The target was glutaredoxin from Eubacteriales.

Target sequence: MKSFKMFYMKGCPYCRTALRVLDELKETQEKYSSVEIELIEENEQPEIAGQYDYYHVPTVYVDERKVFETQPGDSEKVIRENLIRAFDLALD

Starting nanobody, numbered sequentially along the chain: QVQLQESGGGLVQAGGSLRLSCAASEHIIGLELLGWFRQAPGKEREFVAAITVSGGSTYYADSVKGRFTISRDNAKRTQYLQMSSLKPEDTAVYYCAADYDDLNYRDGDSYEYWGQGTQVTVSS

The predicted pose of the binder on its target:
Amino acid sequence: MKSFKMFYMKGCPYCRTALRVLDELKETQEKYSSVEIELIEENEQPEIAGQYDYYHVPTVYVDERKVFETQPGDSEKVIRENLIRAFDLALD
Amino acid sequence: QVQLQESGGGLVQAGGSLRLSCAASEHIIGLELLGWFRQAPGKEREFVAAITVSGGSTYYADSVKGRFTISRDNAKRTQYLQMSSLKPEDTAVYYCAADYDDLNYRDGDSYEYWGQGTQVTVSS
């Protein structure tokens, strides 16, 4: 099982969307229920976040490789599609 | 779908006590804030208490400080509101709520998940 790490920030609307989508995906897709998600709030754990090269949140790494970094203007659909891809990569 | 369910409401004499419970149907990824709000007939919903998941910090409305205590049991996905020294003014429908961050814990519009409410009636 590959690692699944998501960097996020309190107060970020994209991050709130991603968290809700993660809950929905694990609830509705049995195959994703076993994926352990490591959440890192970048201001609470700056020493960990500082080891990764990203600019926007949320950002997802699978097995330490960046899979998805949110861009300004990304819709919930874009976030959902990329989280699905990240889950699928974690299970590969 | 995550659902919150309150229990423990009822009729109690002034000066009495009640313990409200709120259980989540499922684990919420990134859950950080658990809160209680109440709404009396003809009034706006108001903040009562909140507790953070990561730090266990507690917050109370001035009107309930010293009388109400919020707590949680992580293993049971349950939060509690222990109400003591109840007054007729505490009569309301009590709602539990949950959210991903604690930045606006007094603002009910900021909470993502809500229960259906439980009636508390305090007789004089």
């Amino acid at each position: 099982m590959k690692s699944f790490k998501m960097f996020y920030m309190k107060g970020c609307p994209y991050c709130r969307t991603a968290l809700r989508v993660l809950d929905e995906l694990k609830e509705t897709q049995e195959k994703y229920s076993s994926v352990e998600i490591e959440l890192i709030e970048e201001n609470e754990q700056p020493e960990i976040a500082g080891q990764y090269d990203y600019y926007h949140v949320p950002t997802v790494y699978v097995d330490e490789r960046k899979v998805f970094e949110t861009q300004p203007g990304d819709s919930e659909k874009v976030i959902r599609e990329n989280l699905i891809r990240a889950f699928d990569l974690a299970l590969d | 779908q995550v659902q919150l369910q309150e229990s423990g409401g009822g009729l109690v004499q002034a000066g009495g006590s009640l313990r409200l419970s709120c259980a989540a149907s499922e684990h919420i990824i990134g859950l950080e804030l658990l809160g209680w709000f109440r709404q009396a007939p003809g009034k706006e919903r108001e903040f009562v208490a909140a507790i953070t998941v990561s730090g266990g910090s507690t917050y109370y409305a001035d009107s309930v400080k010293g009388r109400f205590t919020i707590s949680r049991d992580n293993a049971k996905r349950t939060q509690y509101l222990q109400m003591s020294s109840l007054k007729p003014e505490d009569t309301a429908v009590y709602y539990c709520a949950a959210d991903y961050d604690d930045l606006n814990y007094r603002d009910g519009d900021s909470y993502e998940y809500w229960g259906q409410g439980t009636q508390v009636t305090v007789s004089s």

All structures and binding outcomes described here were computed, and none was measured.

The first mutant changed the binder's Ile29 to Phe. This CDR1 isoleucine lay against the target's Leu22, Asp23, Lys26 and Leu39, and its backbone hydrogen-bonded to Asp23. The mutation was predicted to destabilize the complex severely. No reliable binding mode emerged, perhaps because a rigid ring did not fit where the smaller, branched side chain had nestled between helix and strand.

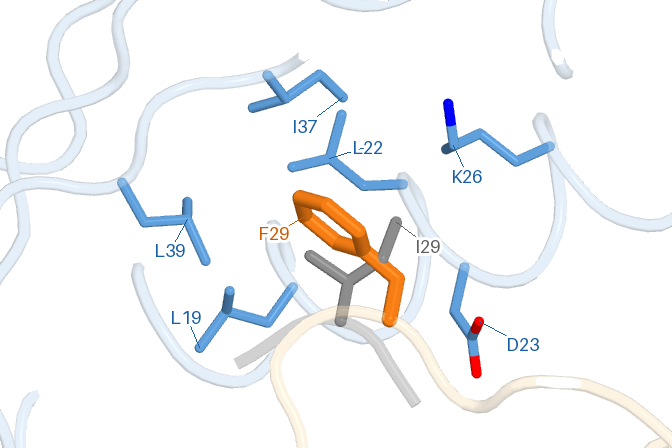
Ile29 to Phe near the target's Leu22, Asp23, Lys26 and Leu39, with the old side chain gray, the new one orange and target residues blue. These views use one predicted model apiece and draw its polar contacts as dashes; only those that persist from model to model count as bonds in the text.

Two CDR3 mutations came next, Tyr100 to Gln and Leu103 to Tyr. Tyr100 rested on the target's Leu19 and Arg20 and hydrogen-bonded to Asp23, while Leu103 touched the target's Lys10. The mutant ranked far lower than the incumbent, still the starting design, and could not be placed with confidence. Losing the ring over Leu19 may have mattered, though the larger residue at 103 could also have been responsible.

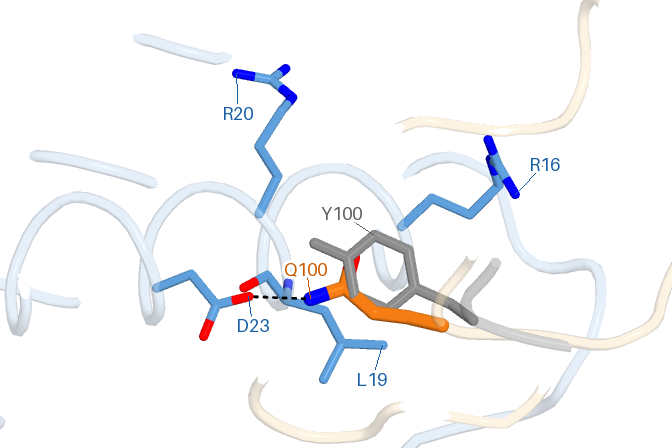
Tyr100 to Gln, with the target's Arg16, Leu19, Arg20 and Asp23.

The binder's Ile29 to Glu was paired with Ser110 to Asn. Ile29 contacted the target's Leu22, Asp23, Lys26 and Leu39, and the backbone of Ser110 hydrogen-bonded to the target's Arg16. The pair was predicted to be very damaging, and the bound arrangement became uncertain. A carboxylate would plausibly sit poorly among leucines and beside Asp23, but its effect was not separated from that of Asn110.

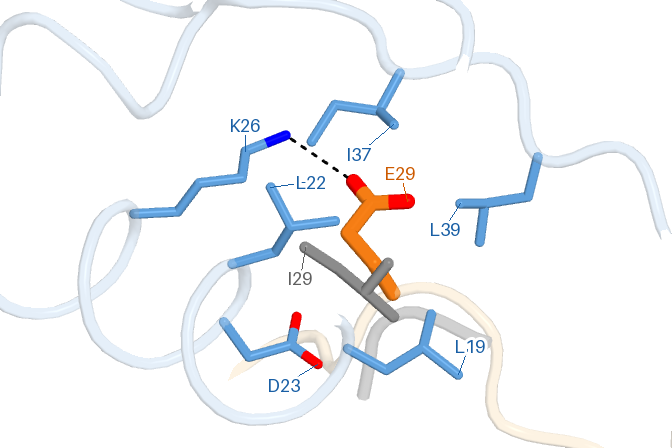
Ile29 to Glu, with the target's Leu19, Leu22, Asp23, Lys26, Ile37 and Leu39.

Another mutant combined His27 to Arg with Tyr100 to Gln. The binder's His27 only grazed the target's Asp23, whereas Tyr100 hydrogen-bonded to it and covered the target's Leu19 and Arg20. In silico, this mutant underperformed badly and had no dependable pose. Suspicion fell on Gln100, now shared by two poor mutants, although it was never tested alone.

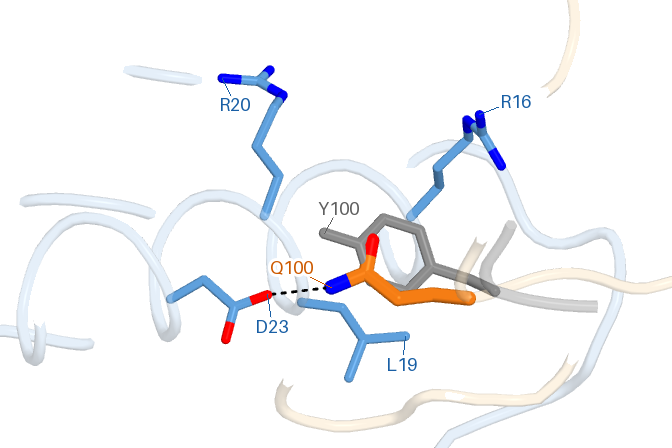
Tyr100 to Gln beside the target's Arg16, Leu19, Arg20 and Asp23.

Tyr100 to Phe was then tried with Asp101 to Trp. The binder's Tyr100 donated or accepted a hydrogen bond at the target's Asp23 while lying on Leu19 and Arg20. Asp101 touched the target's Lys10, hydrogen-bonded to the Gly11 backbone and formed a salt bridge with Arg16. The mutant was predicted to stabilize the complex and became the incumbent.

Phe100 lay across the target's Arg16, Leu19 and Arg20, and Trp101 met Lys10, Gly11, Cys15 and Arg16. The polar bonds of both old side chains disappeared, as did a salt bridge from the binder's Glu32 to Lys10, while the binder's Glu112 settled against Arg20. Lysine and arginine have long nonpolar stems, so covering these with rings may have repaid the lost bonds. This mutant alone could not apportion the gain.

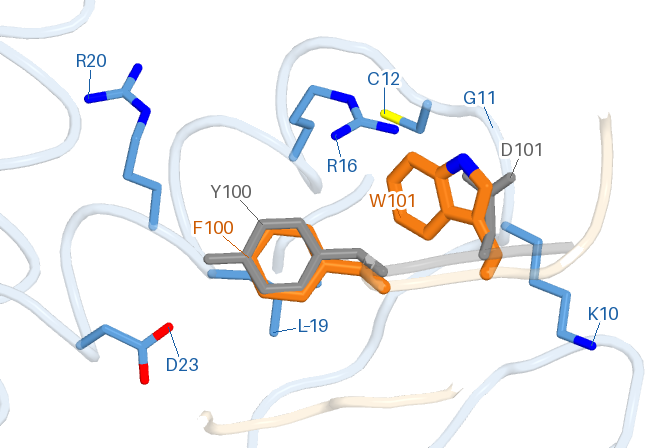
Asp101 to Trp and Tyr100 to Phe, with the target's Lys10, Gly11, Cys12, Arg16, Leu19, Arg20 and Asp23.

In CDR1, Gly30 was changed to His. The glycine had made only glancing contact with the target's Leu19 and Leu39. The mutant ranked higher, and His30 was carried forward. The new ring leaned on Leu39, and nearby contacts shifted: the binder's His27 now met the target's Lys26 and Glu27, and its Ile28 met Asp23. The binder's Gln1 and Glu26 both lost contact with the target's Glu27. The gain probably reflected added packing, perhaps helped by separating the two like-charged glutamates.

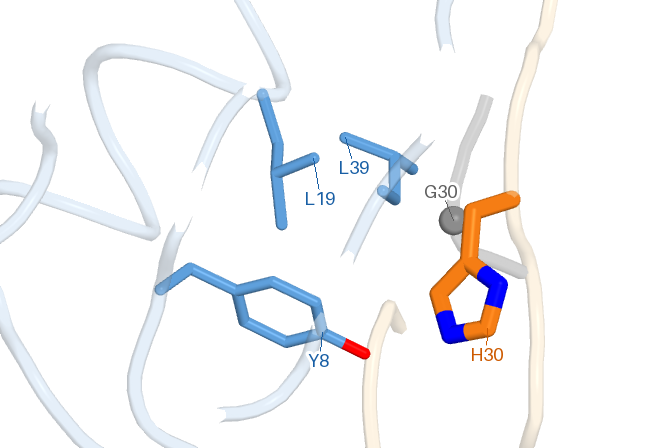
Gly30 to His, with the target's Tyr8, Leu19 and Leu39.

The next mutant carried Asp99 to Leu and Phe100 to Val. The binder's Asp99 formed a salt bridge with the target's Arg16, and Phe100 covered Arg16, Leu19 and Arg20. Binding was predicted to weaken sharply, with no trustworthy placement. Leucine cannot pair with arginine's charge and valine has much less reach than phenylalanine, so either mutation could have contributed.

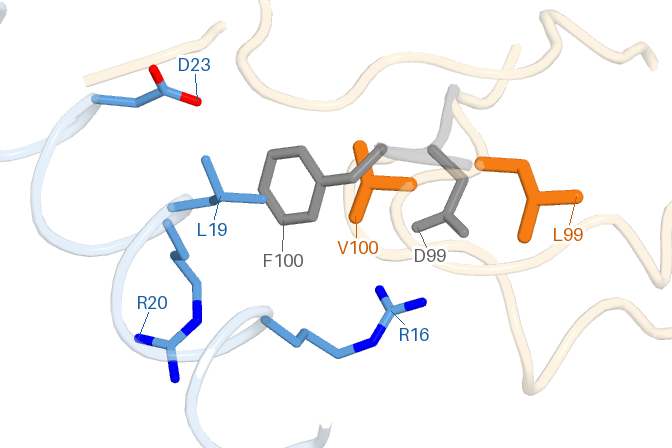
Phe100 to Val and Asp99 to Leu, overlaid on the incumbent's pose, with the target's Arg16, Leu19, Arg20 and Asp23.

Gly55 to Asp and Ser57 to Arg altered two CDR2 positions, neither of which touched the target consistently. This mutant outperformed the incumbent in silico, and both mutations were kept. The new residues also stayed clear of the target. The only contact change was that the binder's Glu112 stopped packing against the target's Arg16, while keeping its salt bridge. The contacts did not explain the gain.

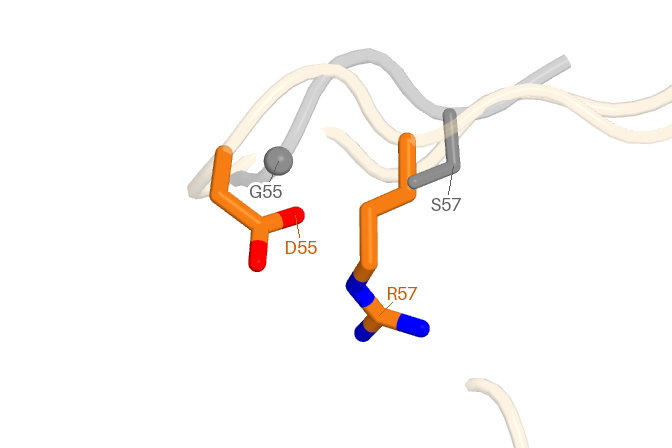
Gly55 to Asp and Ser57 to Arg, with no target residue near enough to be drawn.

The binder's Trp101 was then returned to Asp. In the incumbent, the tryptophan reached the target's Tyr8, Lys10, Gly11, Cys15, Arg16 and Leu19. The reversion ranked lower. Asp101 touched Lys10 and recovered its hydrogen bond to the Gly11 backbone and its salt bridge with Arg16. Elsewhere, the binder's His27 met the target's Asp23, and His30 hydrogen-bonded to Tyr8. This single mutation isolated the value of Trp101, suggesting that broad coverage of the target's loop and adjoining helix counted for more than the polar bonds.

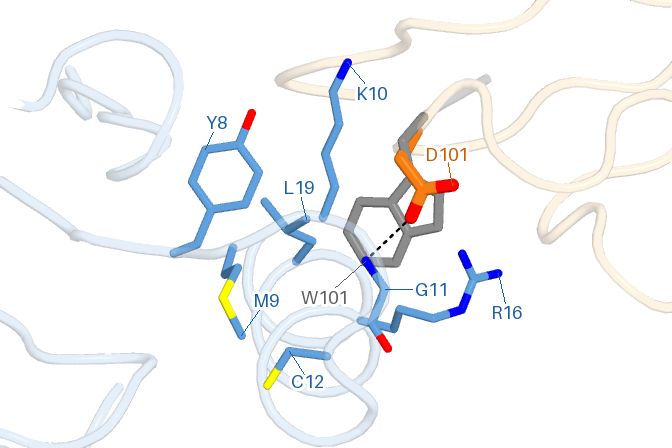
Trp101 to Asp, with the target's Tyr8, Met9, Lys10, Gly11, Cys12, Arg16 and Leu19.

Leu103 to Pro replaced a CDR3 side chain that rested against the target's Lys10. It was predicted to be highly damaging, and the binder no longer had a well-defined position. Proline restricts the backbone and lacks an amide hydrogen, so it may have distorted the stretch that presents the binder's Phe100, Trp101 and Asp102.

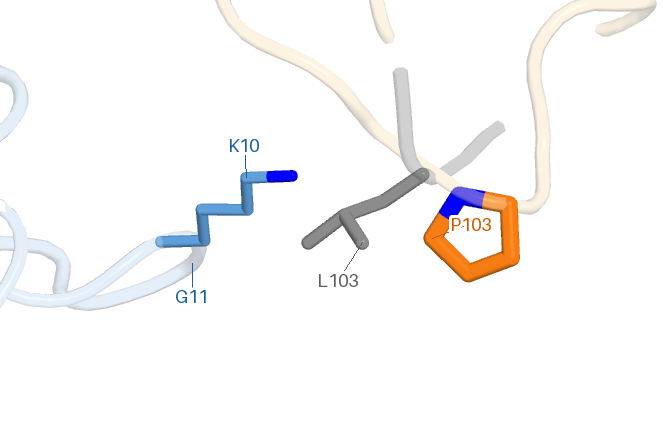
Leu103 to Pro, overlaid on the incumbent's pose, with the target's Lys10 and Gly11.

Phe100 to Leu was combined with Glu112 to Leu. The binder's Phe100 lay over the target's Arg16, Leu19 and Arg20, and Glu112 formed salt bridges with both arginines and rested against Arg20. The mutant underperformed by a wide margin in silico. Leu100 kept Arg16 and Leu19 but missed Arg20, Leu112 touched both arginines without pairing with their charges, and the binder's Trp101 lost Leu19. Nonpolar contact alone seemed insufficient here, though the cost of the lost ring could not be separated from that of the lost charge.

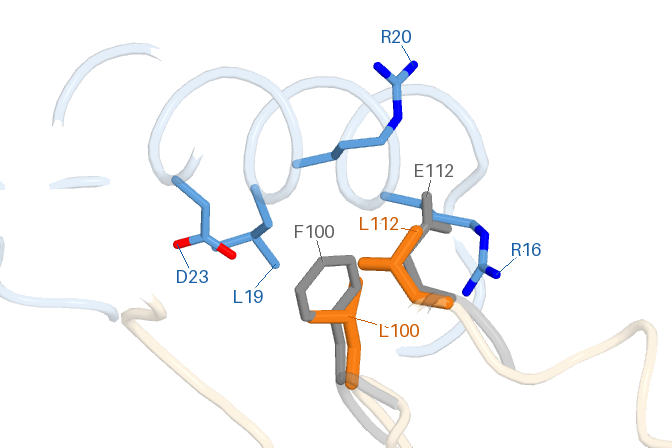
Phe100 to Leu and Glu112 to Leu, with the target's Arg16, Leu19, Arg20 and Asp23.

A further mutant joined Ile29 to Arg with Glu112 to Tyr. The binder's Ile29 sat against the target's Leu22, Lys26 and Leu39, with a backbone hydrogen bond to Asp23, and Glu112 bridged the target's Arg16 and Arg20. Strong destabilization of the complex was predicted, and no credible pose was found. Arg29 would bring positive charge to a largely nonpolar spot beside Lys26, and Tyr112 would forfeit the salt bridges. Either might explain the drop.

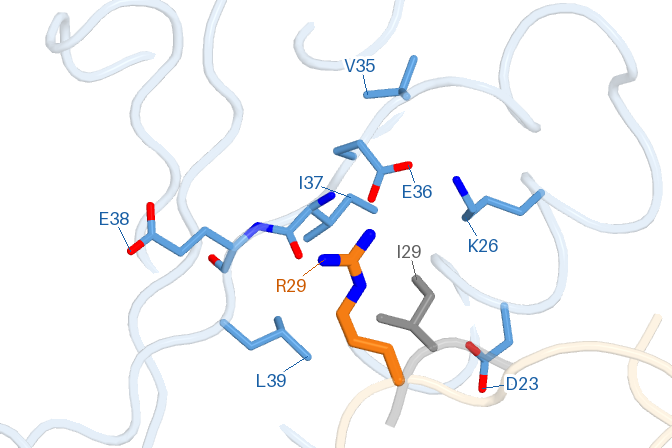
Ile29 to Arg, overlaid on the incumbent's pose, with the target's Asp23, Lys26, Val35, Glu36, Ile37, Glu38 and Leu39.

Phe100 to Asp and Trp101 to His changed the neighboring CDR3 rings, which together covered the target from Tyr8 and the Lys10 loop to Leu19 and Arg20. The mutant ranked far below the incumbent, and its placement was unreliable. Although aspartate might pair with a nearby arginine, both replacements were smaller and more polar, and probably left much of this surface uncovered.

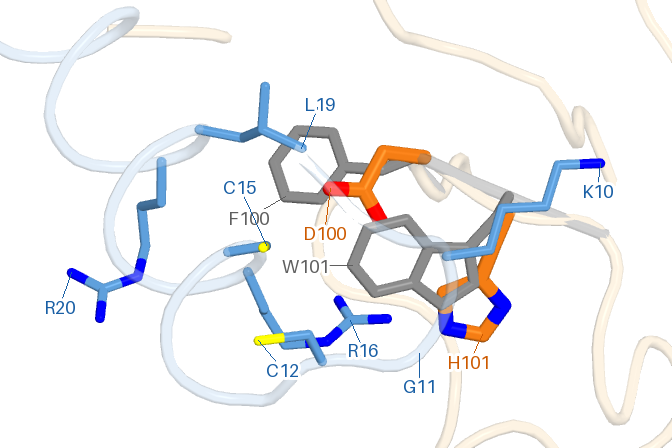
Trp101 to His and Phe100 to Asp, overlaid on the incumbent's pose, with the target's Lys10, Gly11, Cys12, Cys15, Arg16, Leu19 and Arg20.

His27 to Asn was tested with Phe100 to Trp. The binder's His27 touched the target's Lys26 and Glu27 and hydrogen-bonded to the Lys26 backbone, while Phe100 contacted Arg16, Leu19 and Arg20. Together the mutations were predicted to weaken binding greatly. Asn27 kept the same neighbors but lost the hydrogen bond, and Trp100 kept its neighbors and added a hydrogen bond to the target's Asp23. The binder's Ile29 gained the target's Ile37, and Leu103 lost Lys10. The larger ring may have shifted the loop, but these modest changes did not readily account for so large a drop.

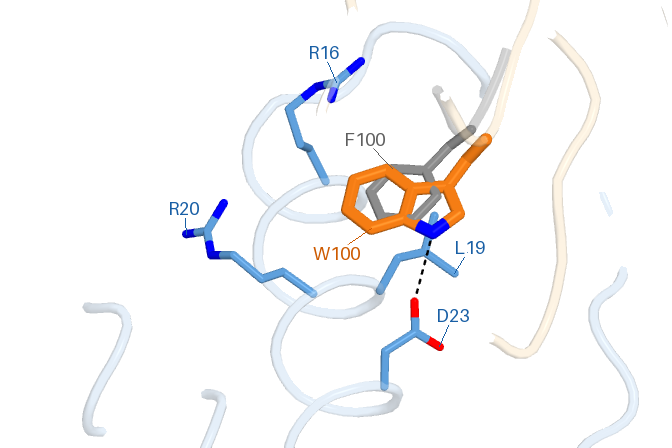
Phe100 to Trp, with the target's Arg16, Leu19, Arg20 and Asp23.

Phe100 to Tyr came with Trp101 to Leu. The binder's phenylalanine lay along the target helix at Arg16, Leu19 and Arg20, and the tryptophan extended from that helix to Tyr8, Lys10 and Gly11. This combination was predicted to be severely damaging and gave no convincing bound structure. Tyr100 had been compatible with a defined pose in the starting design, which made Leu101 the likelier cause. Leucine offers neither tryptophan's broad face nor aspartate's polar bonds.

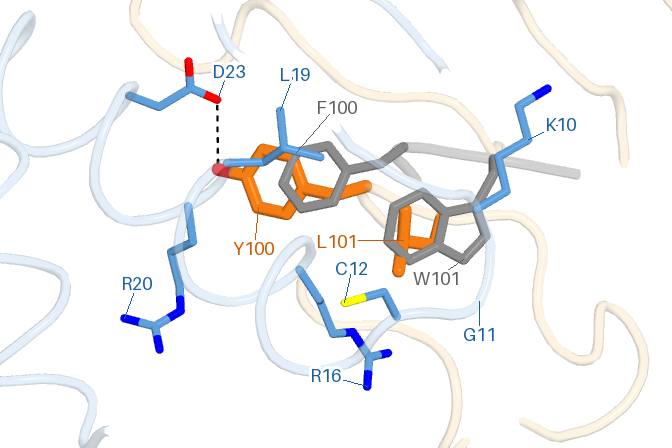
Trp101 to Leu and Phe100 to Tyr, with the target's Lys10, Gly11, Cys12, Arg16, Leu19, Arg20 and Asp23.

Asp102 to Asn and Glu112 to Gly altered two acidic CDR3 residues. Asp102 formed a salt bridge with the target's Lys10, and Glu112 did so with Arg16 and Arg20. In silico the mutant greatly underperformed, leaving its position on the target unresolved. Removing negative charge opposite this basic surface was a likely cause, and glycine may also have loosened the loop.

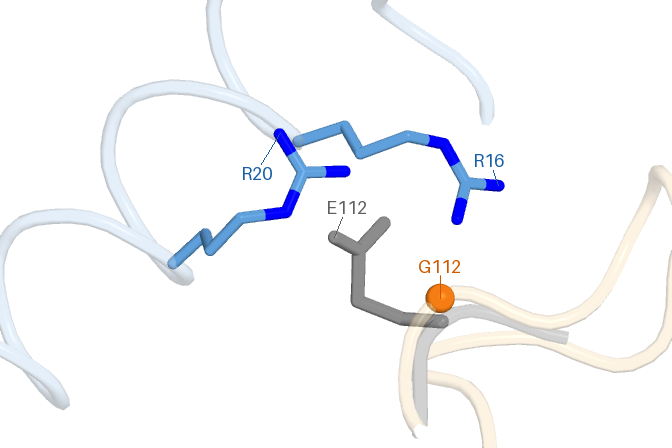
Glu112 to Gly, with the target's Arg16 and Arg20.

Leu103 to Pro was also tried alongside Ser110 to Val. The binder's Leu103 touched the target's Lys10, and Ser110 bonded through its backbone to the target's Arg16. The pair ranked much lower, with no reliable binding mode. Proline alone had already produced such a result, so little could be inferred about Val110.

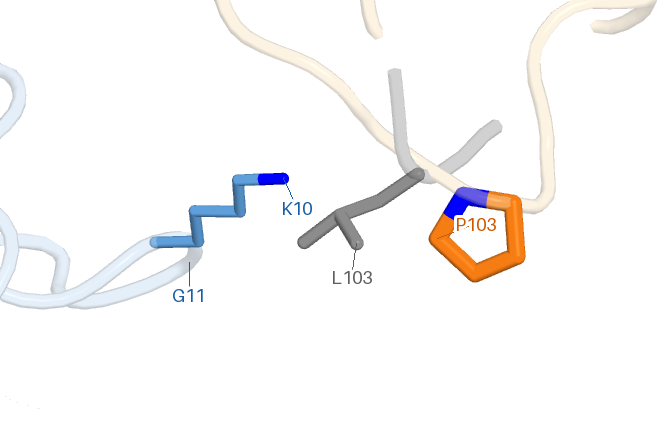
Leu103 to Pro, overlaid on the incumbent's pose, near the target's Lys10 and Gly11.

Phe100 to Tyr was then made by itself, adding a hydroxyl to the binder ring that covered the target's Arg16, Leu19 and Arg20. It was predicted to weaken binding. Tyr100 stayed against Arg16 and Leu19 and hydrogen-bonded to Asp23 and the Arg20 backbone, but no longer packed against Arg20. The new bonds apparently did not repay the lost packing and the cost of taking a hydroxyl out of water. This isolated a preference for phenylalanine over tyrosine in the incumbent.

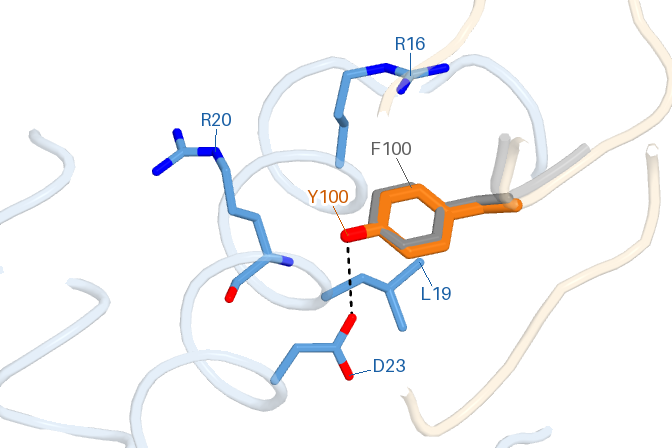
Phe100 to Tyr, with the target's Arg16, Leu19, Arg20 and Asp23.

Glu112 to Gln was paired with Tyr113 to Glu. The binder's Glu112 formed salt bridges with the target's Arg16 and Arg20, and Tyr113 lay against the target's Asp23 and hydrogen-bonded to it. The mutant was predicted to destabilize the complex markedly and could not be positioned with any certainty. It removed a negative charge facing the arginines and introduced one where it could repel Asp23, and either change may have been costly.

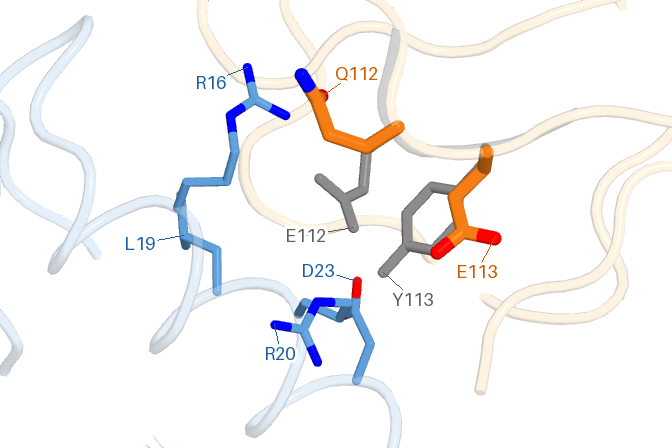
Glu112 to Gln and Tyr113 to Glu, with the target's Arg16, Leu19, Arg20 and Asp23.

The best design overall carried Gly30 to His, Gly55 to Asp, Ser57 to Arg, Tyr100 to Phe and Asp101 to Trp. It ranked far higher than the starting nanobody, and its interface was predicted with confidence.

Final sequence: QVQLQESGGGLVQAGGSLRLSCAASEHIIHLELLGWFRQAPGKEREFVAAITVSDGRTYYADSVKGRFTISRDNAKRTQYLQMSSLKPEDTAVYYCAADFWDLNYRDGDSYEYWGQGTQVTVSS

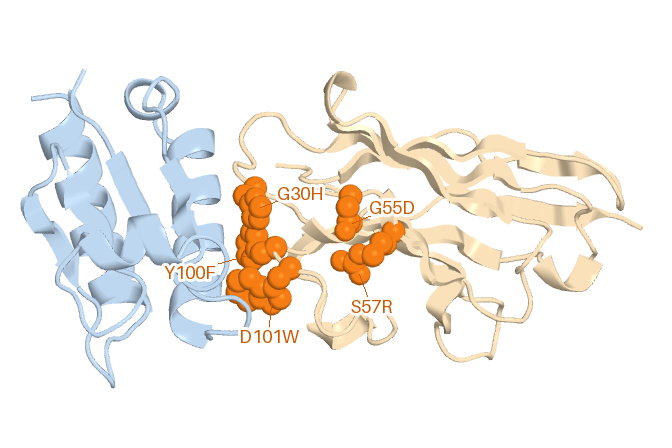
The whole final complex, with the target pale blue, the binder pale orange and the side chains that differ from the start as orange spheres.

The predictions favored a binder that covered the target's helix and neighboring loop with aromatic rings and met its basic residues with acids. The clearest preferences were for Phe100 over the target's Arg16, Leu19 and Arg20, and for Trp101 across Tyr8, Lys10, Gly11, Cys15, Arg16 and Leu19. Each outranked its original residue, even though the original made more polar bonds. Around them, the binder's Asp99 paired with Arg16, Asp102 with Lys10, and Glu112 with Arg16 and Arg20. Every mutant lacking one of these acids ranked far lower, although each carried a second mutation.

In CDR1, the predictions favored a compact aliphatic side chain, Ile29, against the target's Leu22, Lys26 and Leu39, and histidine over glycine at position 30, next to Leu39. The binder's His27 and Tyr113 added hydrogen bonds to the target's Lys26 backbone and Asp23, respectively, and the CDR2 pair Asp55 and Arg57 was favored without any steady contact. The changes to avoid were phenylalanine at 29, proline at 103, tyrosine at 100 and aspartate at 101. On the weaker evidence of double mutants, the predictions also disfavored a charge at 29, other replacements for either ring, and loss of the CDR3 acids.